The target is a cytidylate kinase-like family protein from Lachnospiraceae. Its binding site spans several helices, neighbouring loops and a little strand, mixing nonpolar and charged side chains. The binder is an 88-residue helical miniprotein.

Target sequence: MYDYIAIERTYGSGGHKIAEQLAKRLNYRLYDRSVVVETCKRMGLDYDVVSGMDEQNPVKTFFNAPGDNPSMEEKIYNTQVSIIKEAAEQPGCIFVGRGASEILKDKKILKVFITARDSYRRDRAKNVEKIEEAKIDETMKKFDKKREKFFSTHVNGGKWGSIEYFDLIIDSSEISEDGAVAMLEALAKA

Starting binder: QLSPAEKARLKKLLEQMIKEVEEMKEEAEENGEDPSDYEDMLDLLEDALDAGVEKFGSPMDFAEFLVAALSGDDDPEDAIEYIPDRRQ

Predicted starting complex, target first:
Amino acid sequence: MYDYIAIERTYGSGGHKIAEQLAKRLNYRLYDRSVVVETCKRMGLDYDVVSGMDEQNPVKTFFNAPGDNPSMEEKIYNTQVSIIKEAAEQPGCIFVGRGASEILKDKKILKVFITARDSYRRDRAKNVEKIEEAKIDETMKKFDKKREKFFSTHVNGGKWGSIEYFDLIIDSSEISEDGAVAMLEALAKA
Amino acid sequence: QLSPAEKARLKKLLEQMIKEVEEMKEEAEENGEDPSDYEDMLDLLEDALDAGVEKFGSPMDFAEFLVAALSGDDDPEDAIEYIPDRRQ
């Protein structure tokens, strides 16, 4: 029985769609883009803040806060940590990315990595995501690199996609999205 | 909905951010540092400017775009998640 599931994924593997379908099957709350929205609310990032930023060095304000405060990047991360910890005060959560498995390491959390063959991911990028064919490989590398860098920065002792860290690694090009959902549902309830 | 005044302000903000990142990239190059993070940020900001600020349905959508860009682990099904309002 897993009350908490963390899903990491390579670009174009269908990992987010699998997480959405799994959340519906389990009646679990899904934490994906909603974490970004809640971060903005907690940090008070509305029109007035954005407008005030254009009167100063907005990028340096975002990356390197002057004076005695942490950087905006650090503030965002710390806010997201708080959101995830508060969500996990109740059972029935699925988290997509953001190093949730490290944040909730003191809980019984299923650690899932979803990937697929490069040819499958390219086809999905072209035909599902509608990425211009000339930009597909660049797009895949850019998103995978960002996700791997985030993971290595925030997850101690784990490597992105490694069998030593994750409880389950799924090749969605072989198992299908529906097969992955069915398997994860059965494992969560076991 | 963005008002005409909000559109003008967001466009100005994007232009200021691009100029600032260009300066930060130049500084990094002068110090012998790897400029690739700044190049990635420039690509993102320039794509947003080229697409047009009206693609943001509200100032909050722009704030979400910046937070997603700075979080380092957004979850896009495609690249346009940084430029919101491809709703449905």

All structures here, and all reported gains, losses and ties, are computational estimates rather than measurements. Every swap is in the binder, and each trial is compared with the working design, the best so far.

## Trial 1: positions 64 and 76

Do E64Y and P76Y bring about stronger predicted binding? No, it roughly matches the starting design, which stays as the working design.

In helix 3, E64 forms a salt bridge with target R33 and lies against target V36, V37 and C40. Tyrosine loses the bridge but keeps the packing. In helix 4, Y76 rests on target F143, which proline only grazes. Either the bridge matters little or the new aromatic contact offsets its loss.

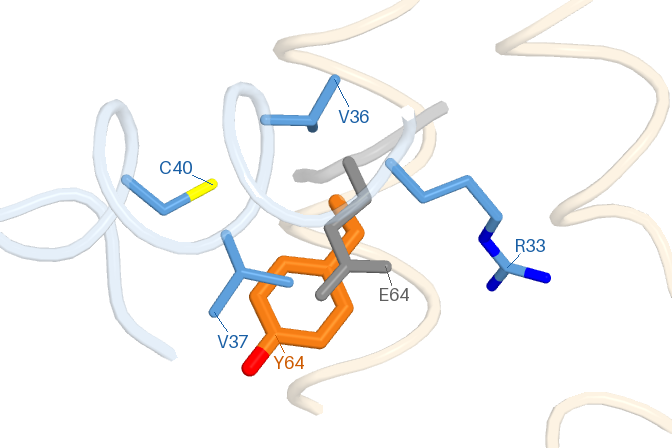
E64Y beside target R33, V36, V37 and C40, with the old side chain gray, the new one orange and target residues blue. Here and below, any dashes link polar atoms that lie close in one sampled model; the text counts only contacts that most of the models share.

## Trial 2: positions 64, 69 and 78

What is the predicted effect of E64D, A69S and D78N? Negative: binding weakens, and the swaps are dropped.

The variant has no reliable placement on the target. Originally, A69 only brushes target K146, and D78 target Y11. Aspartate keeps the charge of E64 but is shorter and less suited to a helix, so it may cover target V36, V37 and C40 poorly.

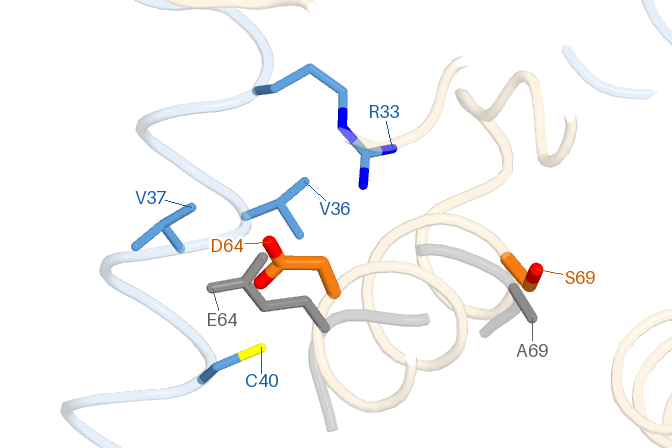
E64D and A69S, with target R33, V36, V37 and C40.

## Trial 3: positions 9 and 84

Is the R9W, P84V variant a poorer binder? No, it is predicted to be about equivalent, and the working design stands.

In helix 1, binder R9 trades a hydrogen bond to target Y47 for tryptophan packing against target V50 and S51, plausibly an even exchange. In helix 4, P84 hardly reaches target R33, and valine finds no lasting partner.

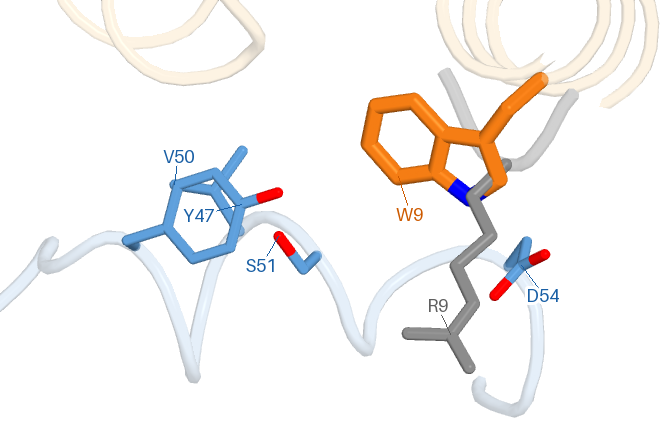
R9W with target Y47, V50, S51 and D54.

## Trial 4: positions 10, 20 and 64

Do L10E, E20I and E64N make a better, worse or equivalent binder? A far worse one in the prediction, so none is kept.

No dependable pose emerges. In helix 1, E20 normally hydrogen-bonds to the backbone of target V59 and K60, which an isoleucine side chain cannot do. L10E puts charge on a nonpolar position near target V50, while E64N shortens and neutralizes the partner of target R33. Any of these could contribute.

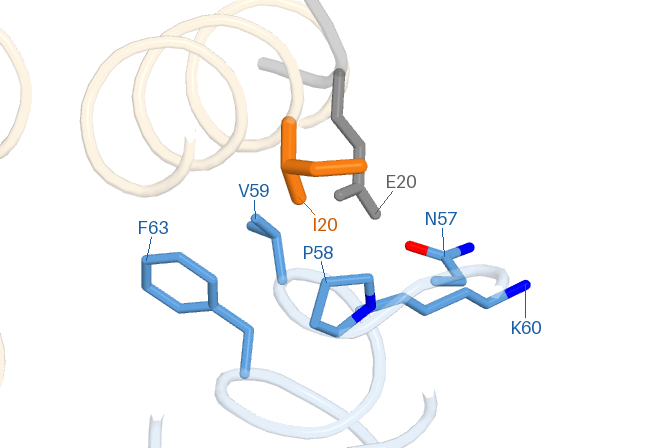
E20I with target N57, P58, V59, K60 and F63.

## Trial 5: positions 9, 66 and 68

Is the R9E, L66E, A68P variant a stronger binder? No, it is predicted to be much weaker and is set aside.

Its position on the target is uncertain. R9E reverses the charge of the residue bonded to target Y47, and L66E puts an acid where leucine meets target F62. A68P, near target V36, introduces a proline that probably disrupts helix 3.

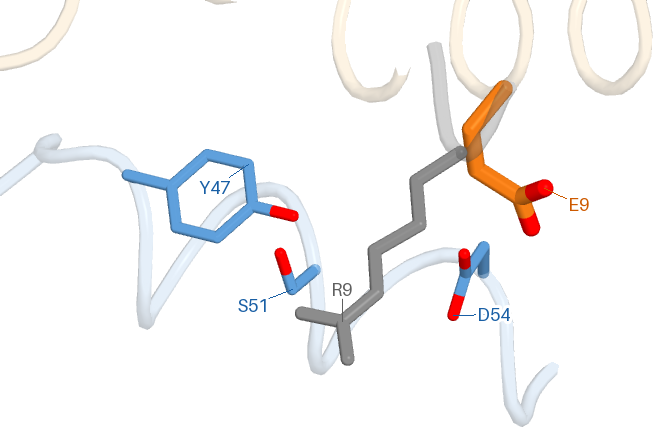
R9E, with the variant laid onto the earlier design's pose, near target Y47, S51 and D54.

## Trial 6: positions 10, 20 and 84

Do L10F, E20D and P84D strengthen predicted binding? No, it stays about level, and the working design is unchanged.

The shorter D20 loses the backbone hydrogen bonds of E20 and only skims target V59. F10 and D84 replace marginal contacts with no consistent ones. Elsewhere, binder L45 meets target F63 and binder D47 pairs with target K142. These gains may compensate, but the bonds from E20 do not appear indispensable.

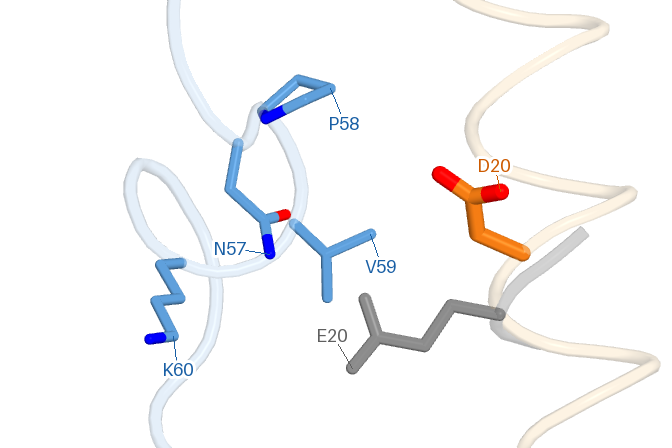
E20D with target N57, P58, V59 and K60.

## Trial 7: positions 21, 68 and 84

What do V21I, A68L and P84R do to predicted binding? They improve it, and all three enter the working design.

In helix 3, L68 settles against target V36, which alanine scarcely reaches. In helix 1, I21 keeps valine's contact with target V59 using a larger side chain. R84 has no stable partner here, while binder D73 gains a salt bridge to target R98. Fuller nonpolar packing is a reasonable explanation, though no swap is tested alone.

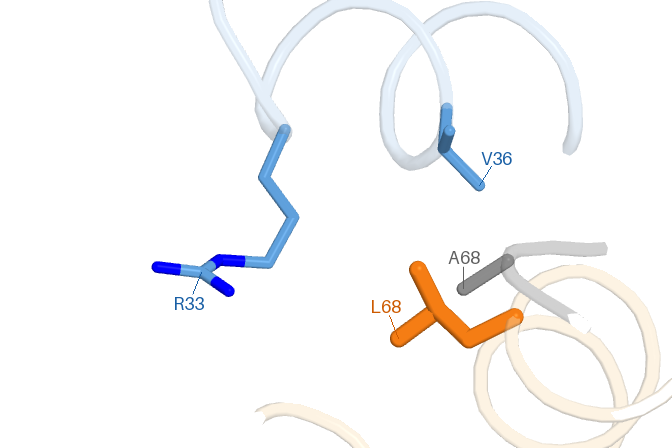
A68L with target R33 and V36.

## Trial 8: positions 64 and 77

Is the E64P, E77R variant a poorer binder? Yes, far poorer by prediction, and it is discarded.

The model gives no trustworthy pose. E64 had been touching target V37 and C40, and proline, lacking a backbone NH, probably distorts helix 3 there. E77R also reverses a charge in helix 4 beside target F143, so proline may not be the only cause.

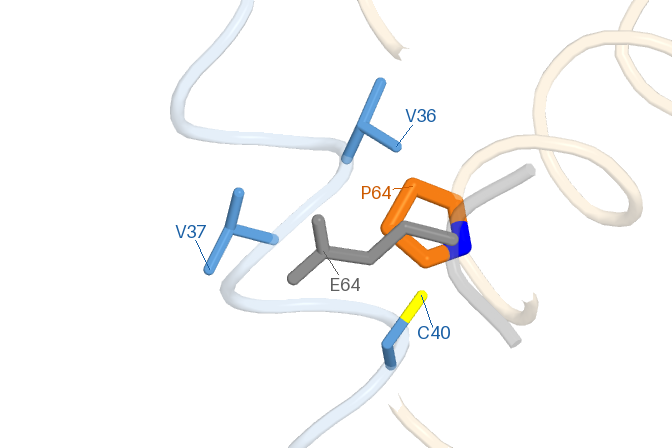
E64P with target V36, V37 and C40.

## Trial 9: positions 72 and 86

With G72Y and R86K, is the binder better, worse or equivalent? Better, as modelled, and both swaps are carried forward.

G72, in the loop after helix 3, only grazes target K146 and F150. Tyrosine instead lies against target F63, E73 and I76, giving a partly nonpolar patch a broad ring to meet. Binder E23 also gains a salt bridge to target K60. Neither residue at position 86 holds a target contact, so Y72 is the likelier, though unproven, source of the gain.

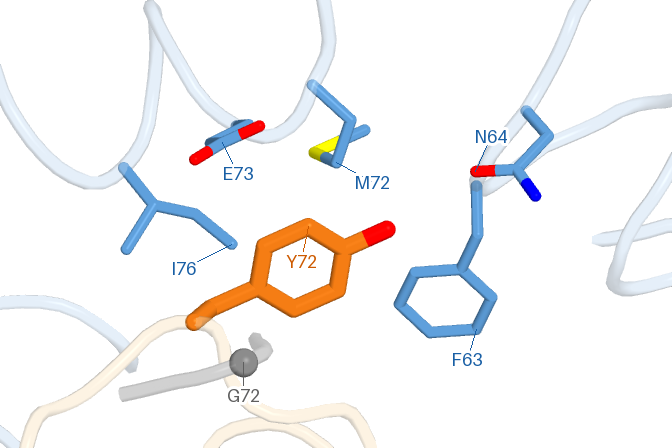
G72Y, with the old binder laid onto the new pose, among target F63, N64, M72, E73 and I76.

## Trial 10: positions 36 and 62

Does the S36E, F62Y variant bind more strongly? No, predicted binding is far weaker, and the working design stays.

E36 in helix 2 turns a glancing contact with target K145 into a salt bridge. In helix 3, however, Y62 loses phenylalanine's contact with target V49, and binder R9 loses its hydrogen bonds to the backbone of target D48 and V49. The added hydroxyl may suit this nonpolar spot badly.

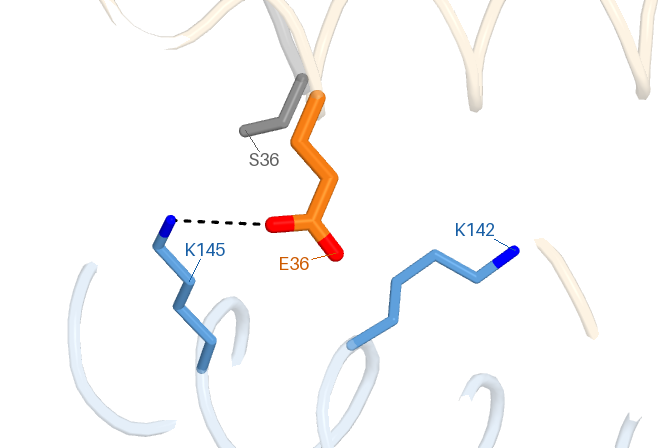
S36E with target K142 and K145.

## Trial 11: positions 43 and 60

Do D43E and M60L bring stronger predicted binding? No, it falls sharply, and neither is kept.

The longer E43 in helix 2 reaches target K142 for a salt bridge. In helix 3, M60 spans target C40, K41 and D46, but leucine retains only D46. Binder R9 again loses its hold on target D48 and V49. Methionine's flexible reach may matter more than the added charge pair.

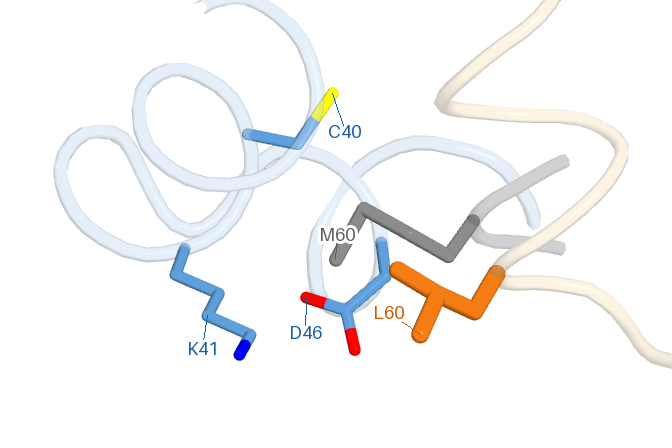
M60L with target C40, K41 and D46.

## Trial 12: positions 13 and 23

How do L13W and E23Y affect predicted binding? Very negatively, so the working design stands.

In helix 1, L13 sits among target V49, M53, E55 and P58. Tryptophan gives up E55 but adds target F62 and a hydrogen bond to the backbone of target G52. Y23 loses the salt bridge to target K60, and binder R9 shifts from target D48 and V49 to D54. The bulky ring may rearrange this loop at a cost, or the missing bridge may be responsible.

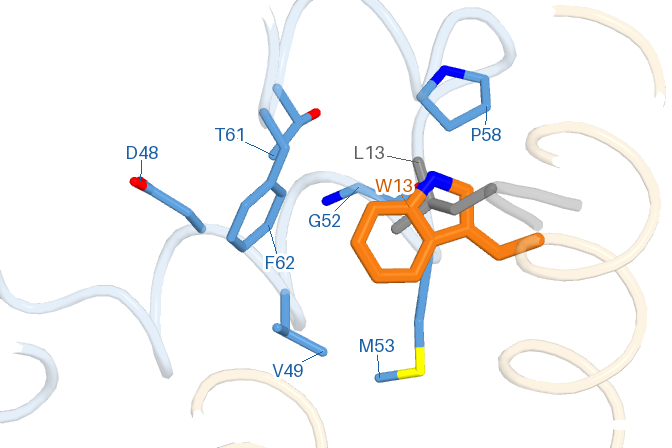
L13W with target D48, V49, G52, M53, P58, T61 and F62.

## Trial 13: positions 16 and 75

Is the Q16R, D75N variant a poorer binder? Yes, it is predicted to be much poorer and is left behind.

Q16 in helix 1 hydrogen-bonds to the backbone of target Q56 and leans on target P58, whereas arginine only brushes target D54 and P58. In the binder's loop, D75 forms salt bridges with target R9 and R147, while neutral asparagine keeps just a hydrogen bond to target R9. Both losses could count.

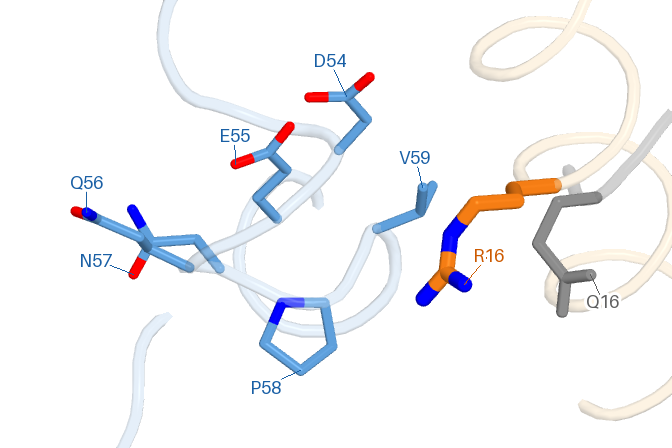
Q16R beside the target stretch from D54 to V59.

## Trial 14: positions 72 and 75

Do Y72P and D75N leave the binder better, worse or equivalent? Worse, in the prediction, and both are dropped.

P72 still touches target E73 but loses the ring's contacts with target F63 and I76. N75 again replaces the salt bridges to target R9 and R147 with a hydrogen bond to the former. The loop appears to lose both nonpolar and electrostatic support.

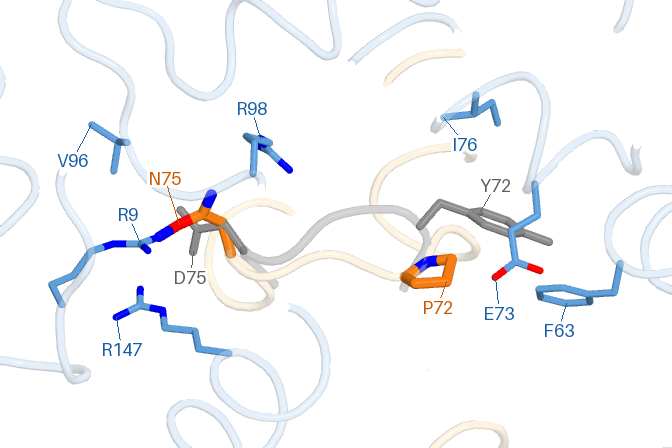
Y72P and D75N with target R9, F63, E73, I76, R98 and R147.

## Trial 15: positions 1, 72 and 82

Is the Q1S, Y72P, Y82F variant a stronger binder? No, it is modelled as weaker, and the working design remains.

Position 1 has no regular target contact either way. F82 in helix 4 stays against target R33 but lacks the hydroxyl that hydrogen-bonds to it. P72 again gives up target F63 and I76. This recurring loss, now with D75 intact, supports a role for the ring at 72 without isolating it.

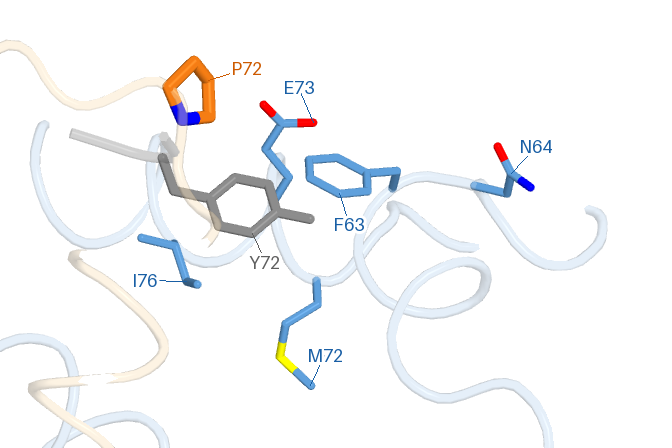
Y72P with target F63, N64, M72, E73 and I76.

## Trial 16: positions 68, 74 and 77

Do L68A, D74L and E77Q yield stronger predicted binding? No, it weakens greatly, and none is retained.

The pose shifts. Loop residue D74 had paired with target R9 and bonded to the backbone of target R98, but leucine only skims target F143 and R147. Q77 loses the salt bridge to target R147 and the contacts with target Y11 and F143. A68 still touches target V36. Removing acids from an arginine-rich pocket is the likeliest cause, even though they sit near target E8 and E129.

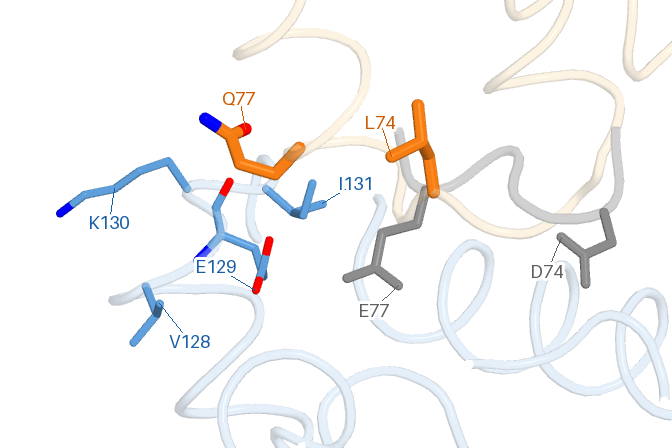
D74L and E77Q, with the old binder laid onto the new pose, near target V128, E129, K130 and I131.

## Trial 17: positions 16, 62 and 82

What is the predicted effect of Q16R, F62Y and Y82F? Strongly negative, so the working design is kept.

R16 bonds to the backbone of target M53 instead of Q56, and F82 loses its hydrogen bond to target R33. Y62 keeps its contact with target V49 this time, so losing that contact cannot explain both F62Y results. What recurs is that binder R9 lets go of target D48 and V49. Each swap also appears in another weakened variant, but never alone.

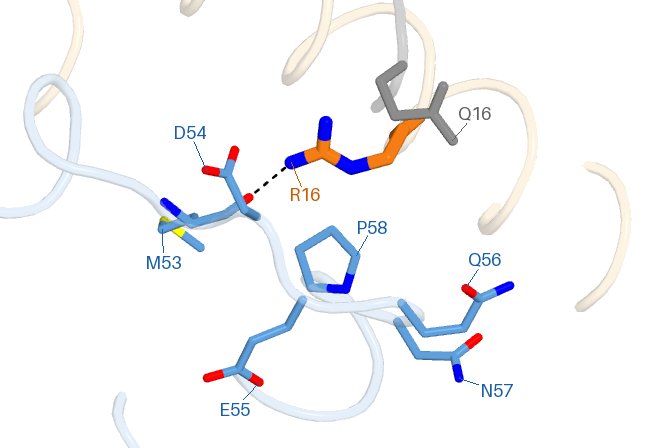
Q16R beside the target stretch from M53 to P58.

## The resulting design

The best design comes from trial 9 and carries V21I, A68L, G72Y, P84R and R86K. It is predicted to bind far better than the start, with a confidently modelled interface in which binder R84 now pairs with target E129.

Final binder: QLSPAEKARLKKLLEQMIKEIEEMKEEAEENGEDPSDYEDMLDLLEDALDAGVEKFGSPMDFAEFLVLALSYDDDPEDAIEYIRDKRQ

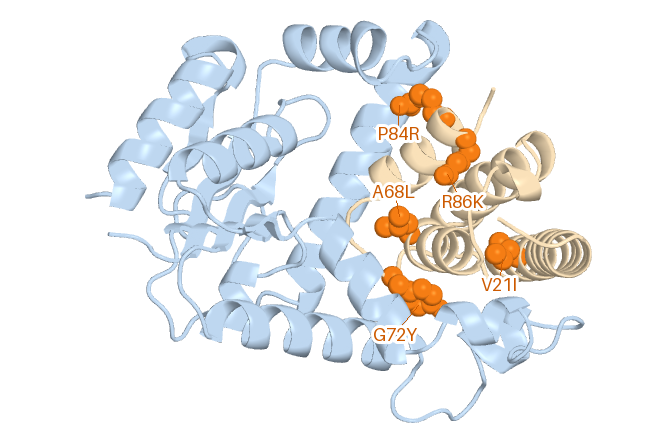
The final complex, with the target pale blue, the binder pale orange and side chains that differ from the start as orange spheres.

## What this target wants

The predictions favor nonpolar coverage from helix 3 and the following loop: flexible M60 across target C40, K41 and D46, F62 against target V49, V67 and L68 on target V36, and an aromatic ring at 72 against target F63 and I76. Position 64 appears to accept glutamate or tyrosine.

They also favor acids at binder positions 74, 75 and 77, facing target R9, R98 and R147, and the hydroxyl of binder Y82 beside target R33. Along helix 1, L13, M17 and I21 supply nonpolar contact around target P58 and V59, while R9 and Q16 hydrogen-bond to the target backbone. The grip of binder R9 on target D48 and V49 disappears in many of the weakest later variants.

Because swaps always come in groups, the cautions are inferences. The predictions argue against proline or short polar replacements in helix 3, neutralizing the acidic cluster, and added bulk at 13, 16 or 62. They also discourage giving up a well-fitted contact for a new salt bridge on helix 2.